# Mutational analysis of a nanobody designed against a YARHG domain-containing protein

The target is a YARHG domain-containing protein from Cyanophyceae, possibly a single domain of it, with the sequence MGYGWLSQRRITEAELDGRNALSLDLLRNAVFARHGRRFVNSTLQDYFNSQPWYTPRYNPEQFPARLLTPIERHNVDTILRYQERTGQRYF

The starting binder is a nanobody (VHH) of 113 residues: DVQLQASGGGSVQAGGSLRLSCVASQNIVKGWIMGWYRQVPGSQRERVALIFGNFTEYAGSVEGRFTISRDNAKNSIYLQMNNLKPEDSAVYYCRALKGGAYWGQGTQVTVSS

Predicted complex (target, then binder):
């Protein structure tokens, strides 16, 4: 459970096949949530507040981008490119 | 005021199935984050399943065996529990989440060897 694998290995676009827009948005935002980023969207914030591993630390505008590792940055970019290509945004 | 009413608990032998239901007093099931939790005496409540929009999520211990679903017309969520094990025995609670948590009363599930 949890989203730890997004920090451990590079993902492929094939692994994103079959996910809906909401799932993709949650997956991408989970990378930031693992580093304690808060969210402006209240439903997104409620979702991560419900996760036992989530410890909010940073308002969105103050989130230090340097906290993302190269693997995490790759995975965020991969999900975002997939979403842009498929038009799958929920939030 | 939001009220949640859970039902469907009972006793079953290992390998059996049960279906839990939770009815909301208001039309919230479509838009709110809904979930099932369970608690064994002396432990904290643990999340079992969550649903919002077209997204579902499960605890690892129940994935593949339990299915959360909803019926917006009936303002209800369900938990289909298949291949039950003794370690699934607990009081099950439904929860609605919108800024804060709203809890239903529990329904006891007992799975015997």

Residues are numbered sequentially along each chain, without an antibody numbering scheme. All structures and binding effects described here are computed, not measured.

The site combines helical target residues (Leu22, Ser23, Leu26, Thr43, Asp46, Tyr47 and Ser50) with loop residues (Met1, Asn20, Gln51 and Phe91). Initially, the binder's CDR2 covers the hydrophobic patch formed by target Leu22, Leu26 and Tyr47, while CDR1 and CDR3 meet target Asp46. Framework Arg47 of the binder hydrogen-bonds to target Ser50 and Gln51. Mutation names always refer to the binder.

(1) Phe52Leu + Asn54Asp, both in CDR2, is predicted to be tolerated, scoring about the same as the starting design. Binder Phe52 contacts target Leu22, Leu26, Thr43, Tyr47 and Phe91, whereas the smaller leucine reaches only Leu22 and Thr43. Binder Asp54 keeps the backbone hydrogen bond to target Asn20 but loses the side-chain contacts. These interactions appear dispensable, and the starting design is retained.

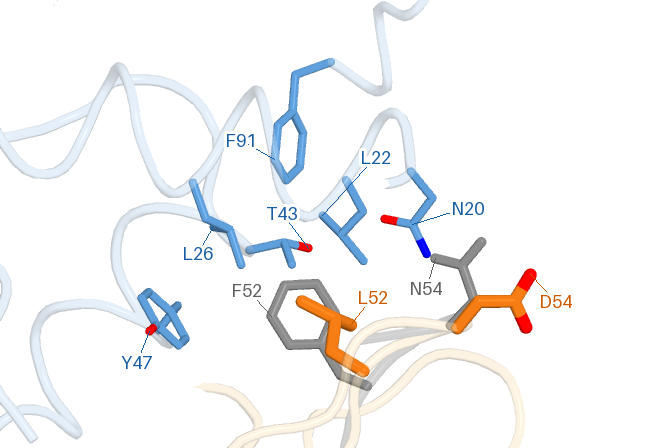
Phe52Leu + Asn54Asp beside target Asn20, Leu22, Thr43 and Tyr47, with old side chains in gray, new ones in orange and target residues in blue. Each close-up shows one of several predicted models, with close polar atoms joined by dashes; the description keeps to bonds found in a majority of the models.

(2) With Phe52Leu + Gly53Arg, computed binding goes up. Binder Leu52 makes the same reduced contacts as before. Gly53 only grazes target Leu22, but arginine extends to target Tyr90, lying against it and forming a hydrogen bond. Since the leucine also occurs in the neutral design 1, the long, polar arginine is the likelier source of the gain. Both mutations are carried forward.

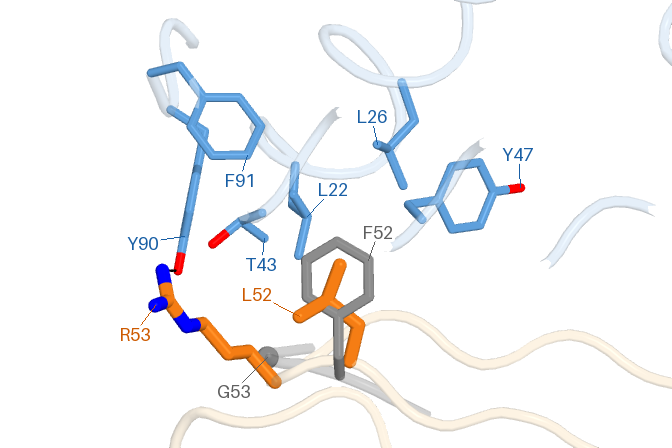
Phe52Leu + Gly53Arg with target Leu22, Thr43, Tyr47 and Tyr90.

(3) Phe55Val + Lys98Arg gives a large predicted loss against the best design so far. In CDR2, Phe55 spans target Leu22, Ser23, Leu26 and Tyr47. Valine no longer reaches the tyrosine, which also loses binder Leu50 while gaining Leu52. At CDR3 position 98, both basic side chains merely brush target Asp46. Poorer coverage of the hydrophobic patch is a plausible cause, and the pair is discarded.

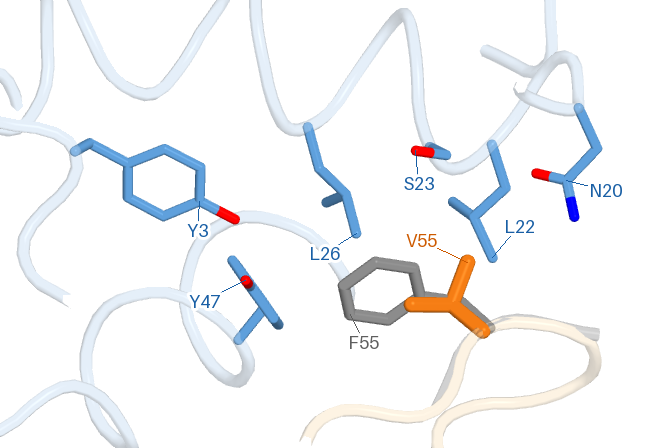
Phe55Val with target Leu22, Ser23, Leu26 and Tyr47.

(4) Ile33Val + Leu97Tyr is predicted to be advantageous. In CDR1, valine keeps the isoleucine's contact with target Asp46 but gives up Tyr47. In CDR3, the larger tyrosine adds target Asn49 to the leucine's contacts with Asp46 and Ser50. Elsewhere, binder Lys98 forms a salt bridge with target Asp46, binder Arg53 gains a hydrogen bond to target Thr43, and binder Leu52 exchanges target Leu22 for Tyr47. The benefit may come from this wider adjustment and cannot be assigned to either mutation. This becomes the best design so far.

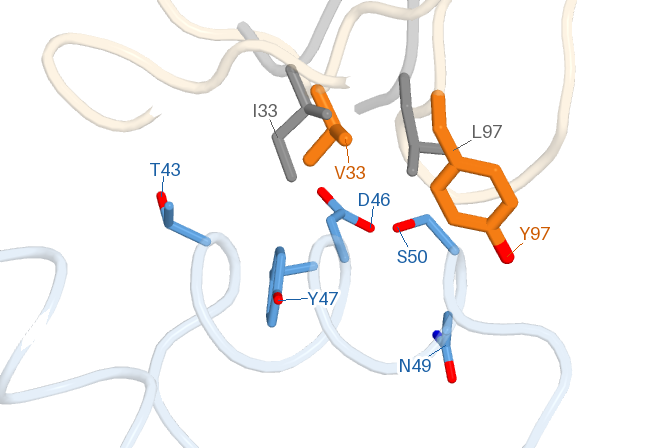
Ile33Val + Leu97Tyr with target Asp46, Tyr47, Asn49 and Ser50.

(5) Phe55Tyr + Lys98Gly is inferior to design 4 by the score. Binder Tyr55 preserves the phenylalanine's contacts, although binder Glu57 loses a hydrogen bond to target Tyr3. Glycine at 98 removes the salt bridge to target Asp46. The missing charge pair may explain the loss, but the added hydroxyl could also contribute.

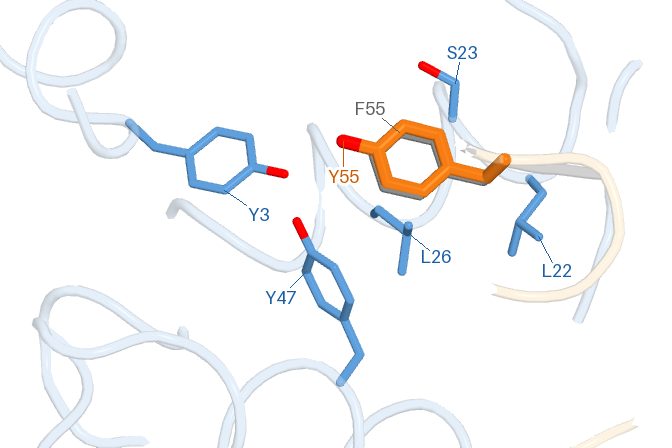
Phe55Tyr with target Tyr3, Leu22, Leu26 and Tyr47.

(6) Arg95Thr + Lys98Tyr, both in CDR3, is predicted to be strongly damaging. Threonine loses the arginine's marginal contact with target Ser50. The uncharged tyrosine cannot replace the lysine's salt bridge to target Asp46, and binder Tyr97 also leaves that aspartate. A new hydrogen bond from binder Tyr37 to the target Ser50 backbone apparently does not compensate.

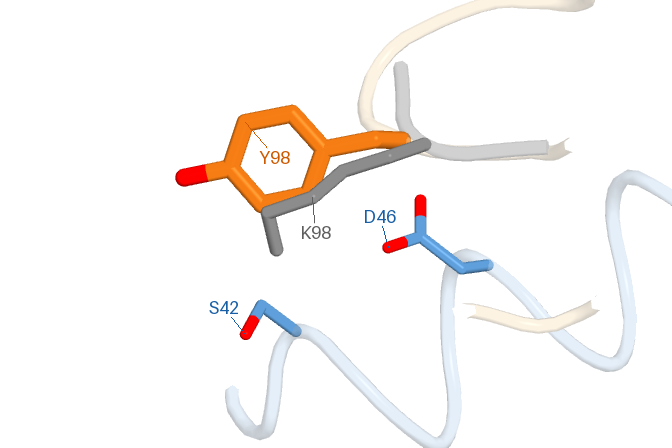
Lys98Tyr with target Ser42 and Asp46.

(7) For Phe55Ser + Arg95Ser, computed binding goes down sharply. Of the hydrophobic patch, binder Ser55 touches only target Leu22, while Ser95 has no lasting contact with the target. The salt bridge from binder Lys98 disappears too. As in design 3, a small side chain at 55 probably leaves the patch poorly covered.

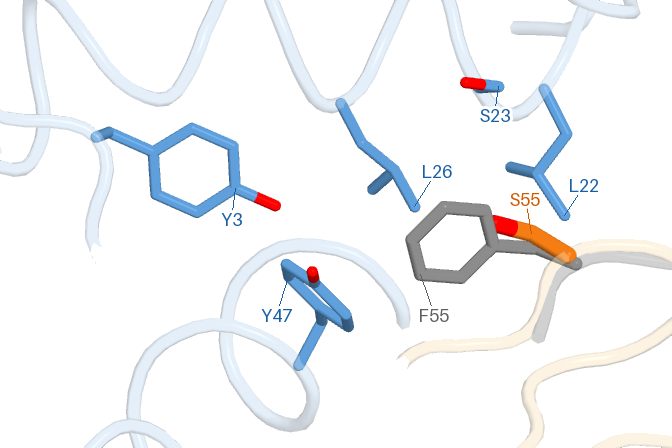
Phe55Ser with target Leu22, Ser23, Leu26 and Tyr47.

(8) Arg53Ile + Phe55Ser is predicted to impair binding severely. The variant cannot be placed reliably on the target, so its contacts are unknown. Isoleucine lacks the groups with which arginine hydrogen-bonds to target Thr43 and Tyr90, and serine lacks the ring that covers target Leu26 and Tyr47. Two neighbouring CDR2 anchors may thus be lost together.

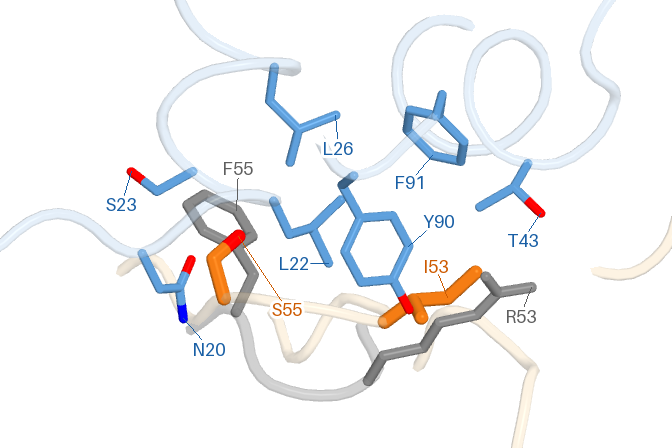
Arg53Ile + Phe55Ser laid onto the earlier design's pose, with target Leu22, Leu26, Thr43 and Tyr90.

(9) Arg53Lys + Arg95Tyr produces a predicted loss. Lysine still rests against target Tyr90 but forms neither of the arginine's hydrogen bonds. Binder Tyr95 packs against target Ser50, while binder Val33 loses target Asp46. Positive charge alone seems insufficient at 53, where a guanidinium group can bridge two hydroxyl-bearing residues.

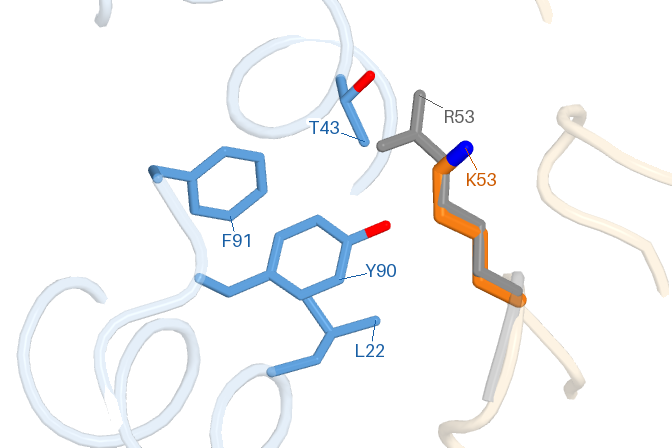
Arg53Lys with target Leu22, Thr43, Tyr90 and Phe91.

(10) Val33Leu + Tyr97Asp is far inferior by the score. No dependable binding geometry emerges. Both original side chains sit against target Asp46, so an aspartate at 97 might be repelled, besides giving up the ring that lies along target Asn49 and Ser50. The leucine's contribution is unresolved.

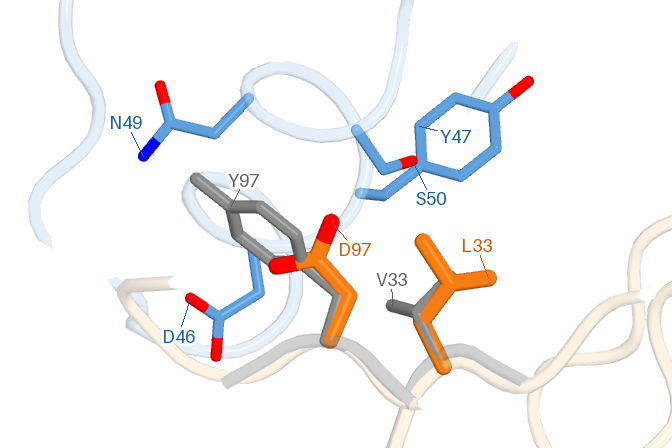
Val33Leu + Tyr97Asp superimposed on the earlier design's pose, with target Asp46, Tyr47, Asn49 and Ser50.

(11) Arg53Gly + Asn54Ser brings a large predicted loss. Glycine abandons target Thr43 and Tyr90, whereas binder Ser54 still hydrogen-bonds to target Asn20, now through its side chain. Target Tyr47 also loses binder Leu52, and target Asn49 loses binder Tyr97. The result is consistent with Arg53 helping to hold the binder in position.

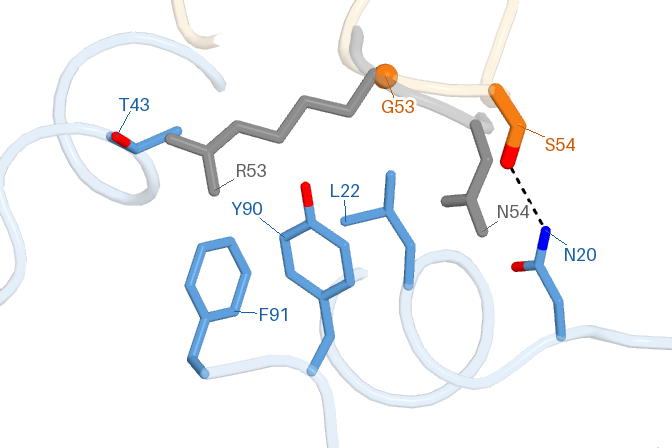
Arg53Gly + Asn54Ser with target Asn20, Thr43 and Tyr90.

(12) Leu52Phe + Gly99Phe is predicted to impair binding. Binder Phe52 touches the same target residues as leucine, Thr43 and Tyr47. In CDR3, Phe99 loses the glycine's backbone hydrogen bond to target Asp46 and finds no stable partner. Binder Val33 and Tyr97 also shift off the aspartate, suggesting that bulk at 99 disturbs this part of the interface.

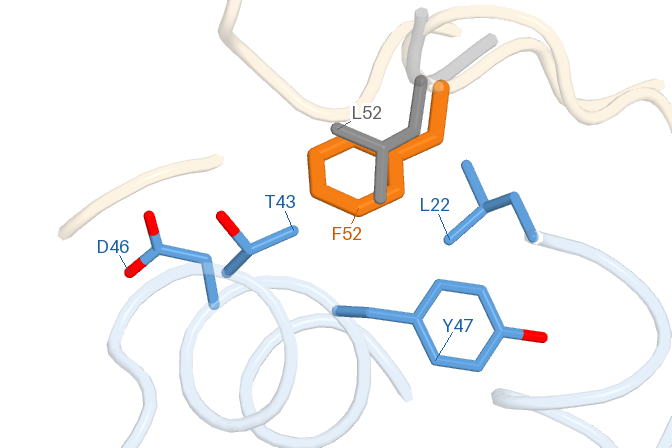
Leu52Phe with target Leu22, Thr43, Asp46 and Tyr47.

(13) With Glu57Val + Tyr97Asn, computed binding goes down steeply. The variant's placement is too uncertain to assign contacts. Valine cannot accept the hydrogen bonds that CDR2 Glu57 receives from target Tyr3 and Tyr47, and asparagine offers less packing surface than tyrosine. Either deficit could be responsible.

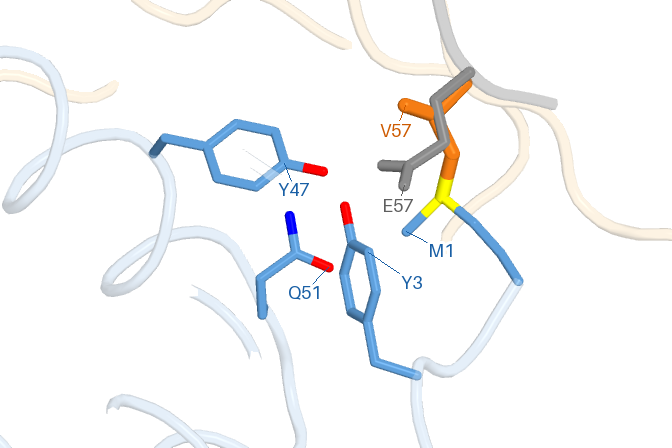
Glu57Val with target Met1, Tyr3, Tyr47 and Gln51.

(14) Glu57Pro + Arg95Leu is predicted to be highly damaging. Again the modelled complex is unreliable. Proline removes the carboxylate that engages target Tyr3 and Tyr47 and may distort the backbone. Binder Arg95 has little contact to lose, but an indirect role cannot be excluded.

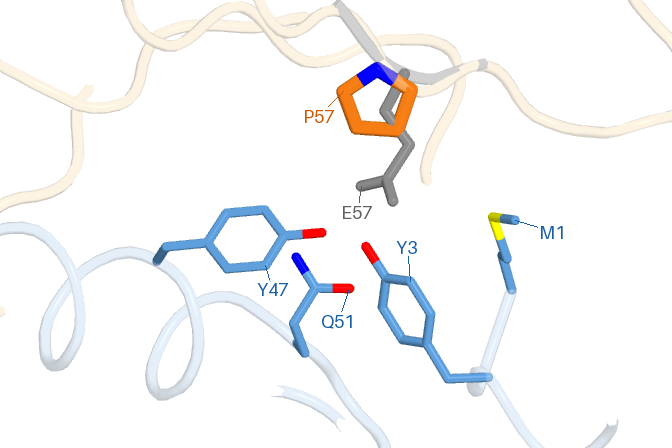
Glu57Pro overlaid on the earlier design's pose, with target Met1, Tyr3, Tyr47 and Gln51.

(15) Val33Ile + Tyr97Arg is inferior by the score. Isoleucine regains target Tyr47, but arginine keeps only target Asp46, losing Asn49 and Ser50. Binder Lys98 loses its salt bridge, and Arg97 forms none in its place. Position 97 appears better served by a broad ring than by a complementary charge.

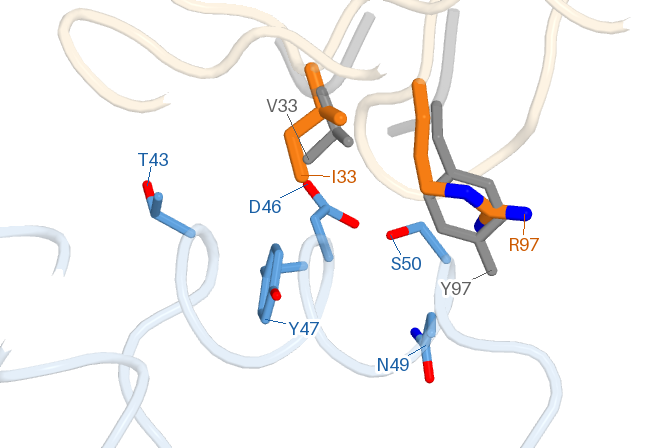
Val33Ile + Tyr97Arg with target Asp46, Tyr47, Asn49 and Ser50.

(16) Arg53Thr + Asn54Arg is predicted to impair binding markedly. The short threonine only skims target Leu22 and Tyr90, making neither of the arginine's hydrogen bonds. Binder Arg54 loses the backbone bond to target Asn20, and the Lys98 salt bridge also breaks. An arginine one position along evidently does not substitute for Arg53.

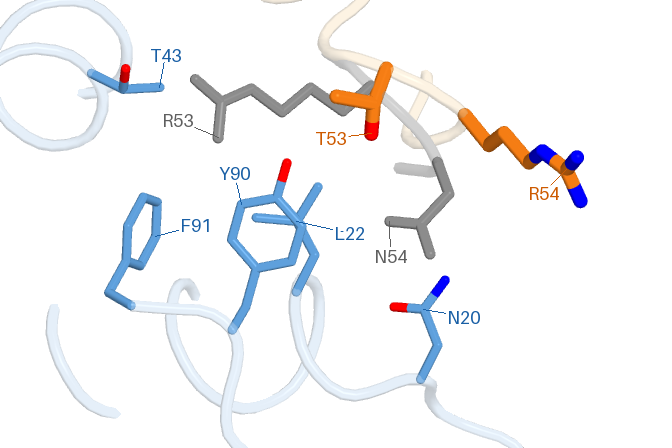
Arg53Thr + Asn54Arg with target Asn20, Leu22, Thr43 and Tyr90.

The best design overall is design 4, carrying Ile33Val + Phe52Leu + Gly53Arg + Leu97Tyr. It is far superior to the start by the score, and its interface is predicted with confidence. Its sequence is DVQLQASGGGSVQAGGSLRLSCVASQNIVKGWVMGWYRQVPGSQRERVALILRNFTEYAGSVEGRFTISRDNAKNSIYLQMNNLKPEDSAVYYCRAYKGGAYWGQGTQVTVSS

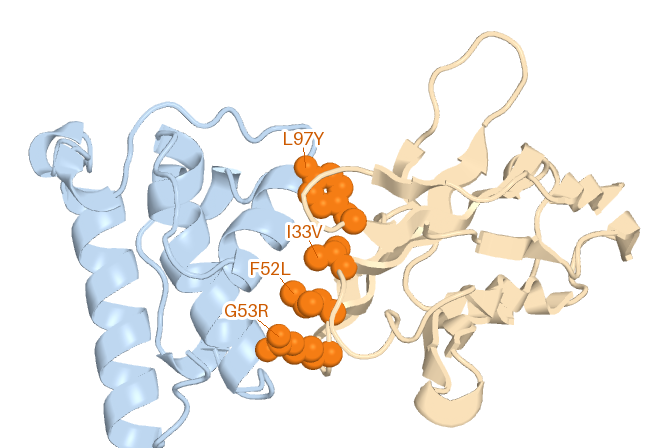
The final complex, with the target in pale blue, the binder in pale orange and side chains that differ from the start as orange spheres.

Because mutations come in pairs, preferences at single positions remain inferences. In CDR2, the predictions favor arginine at 53 to bridge target Thr43 and Tyr90, phenylalanine at 55 to cover target Leu22, Leu26 and Tyr47, and glutamate at 57 to accept hydrogen bonds from target Tyr3 and Tyr47. Binder position 52 seems to accommodate either leucine or phenylalanine. Around target Asp46, they favor valine at 33, tyrosine at 97 extending to target Asn49 and Ser50, lysine at 98 for the salt bridge, and glycine at 99 for the backbone hydrogen bond.

The predictions disfavor shorter side chains at binder positions 53 and 55, nonpolar ones at 57, small polar or charged ones at 97, uncharged ones at 98 and bulk at 99. Binder Arg95 is also safest retained: every design replacing it scores lower, although its own slight contact does not explain why.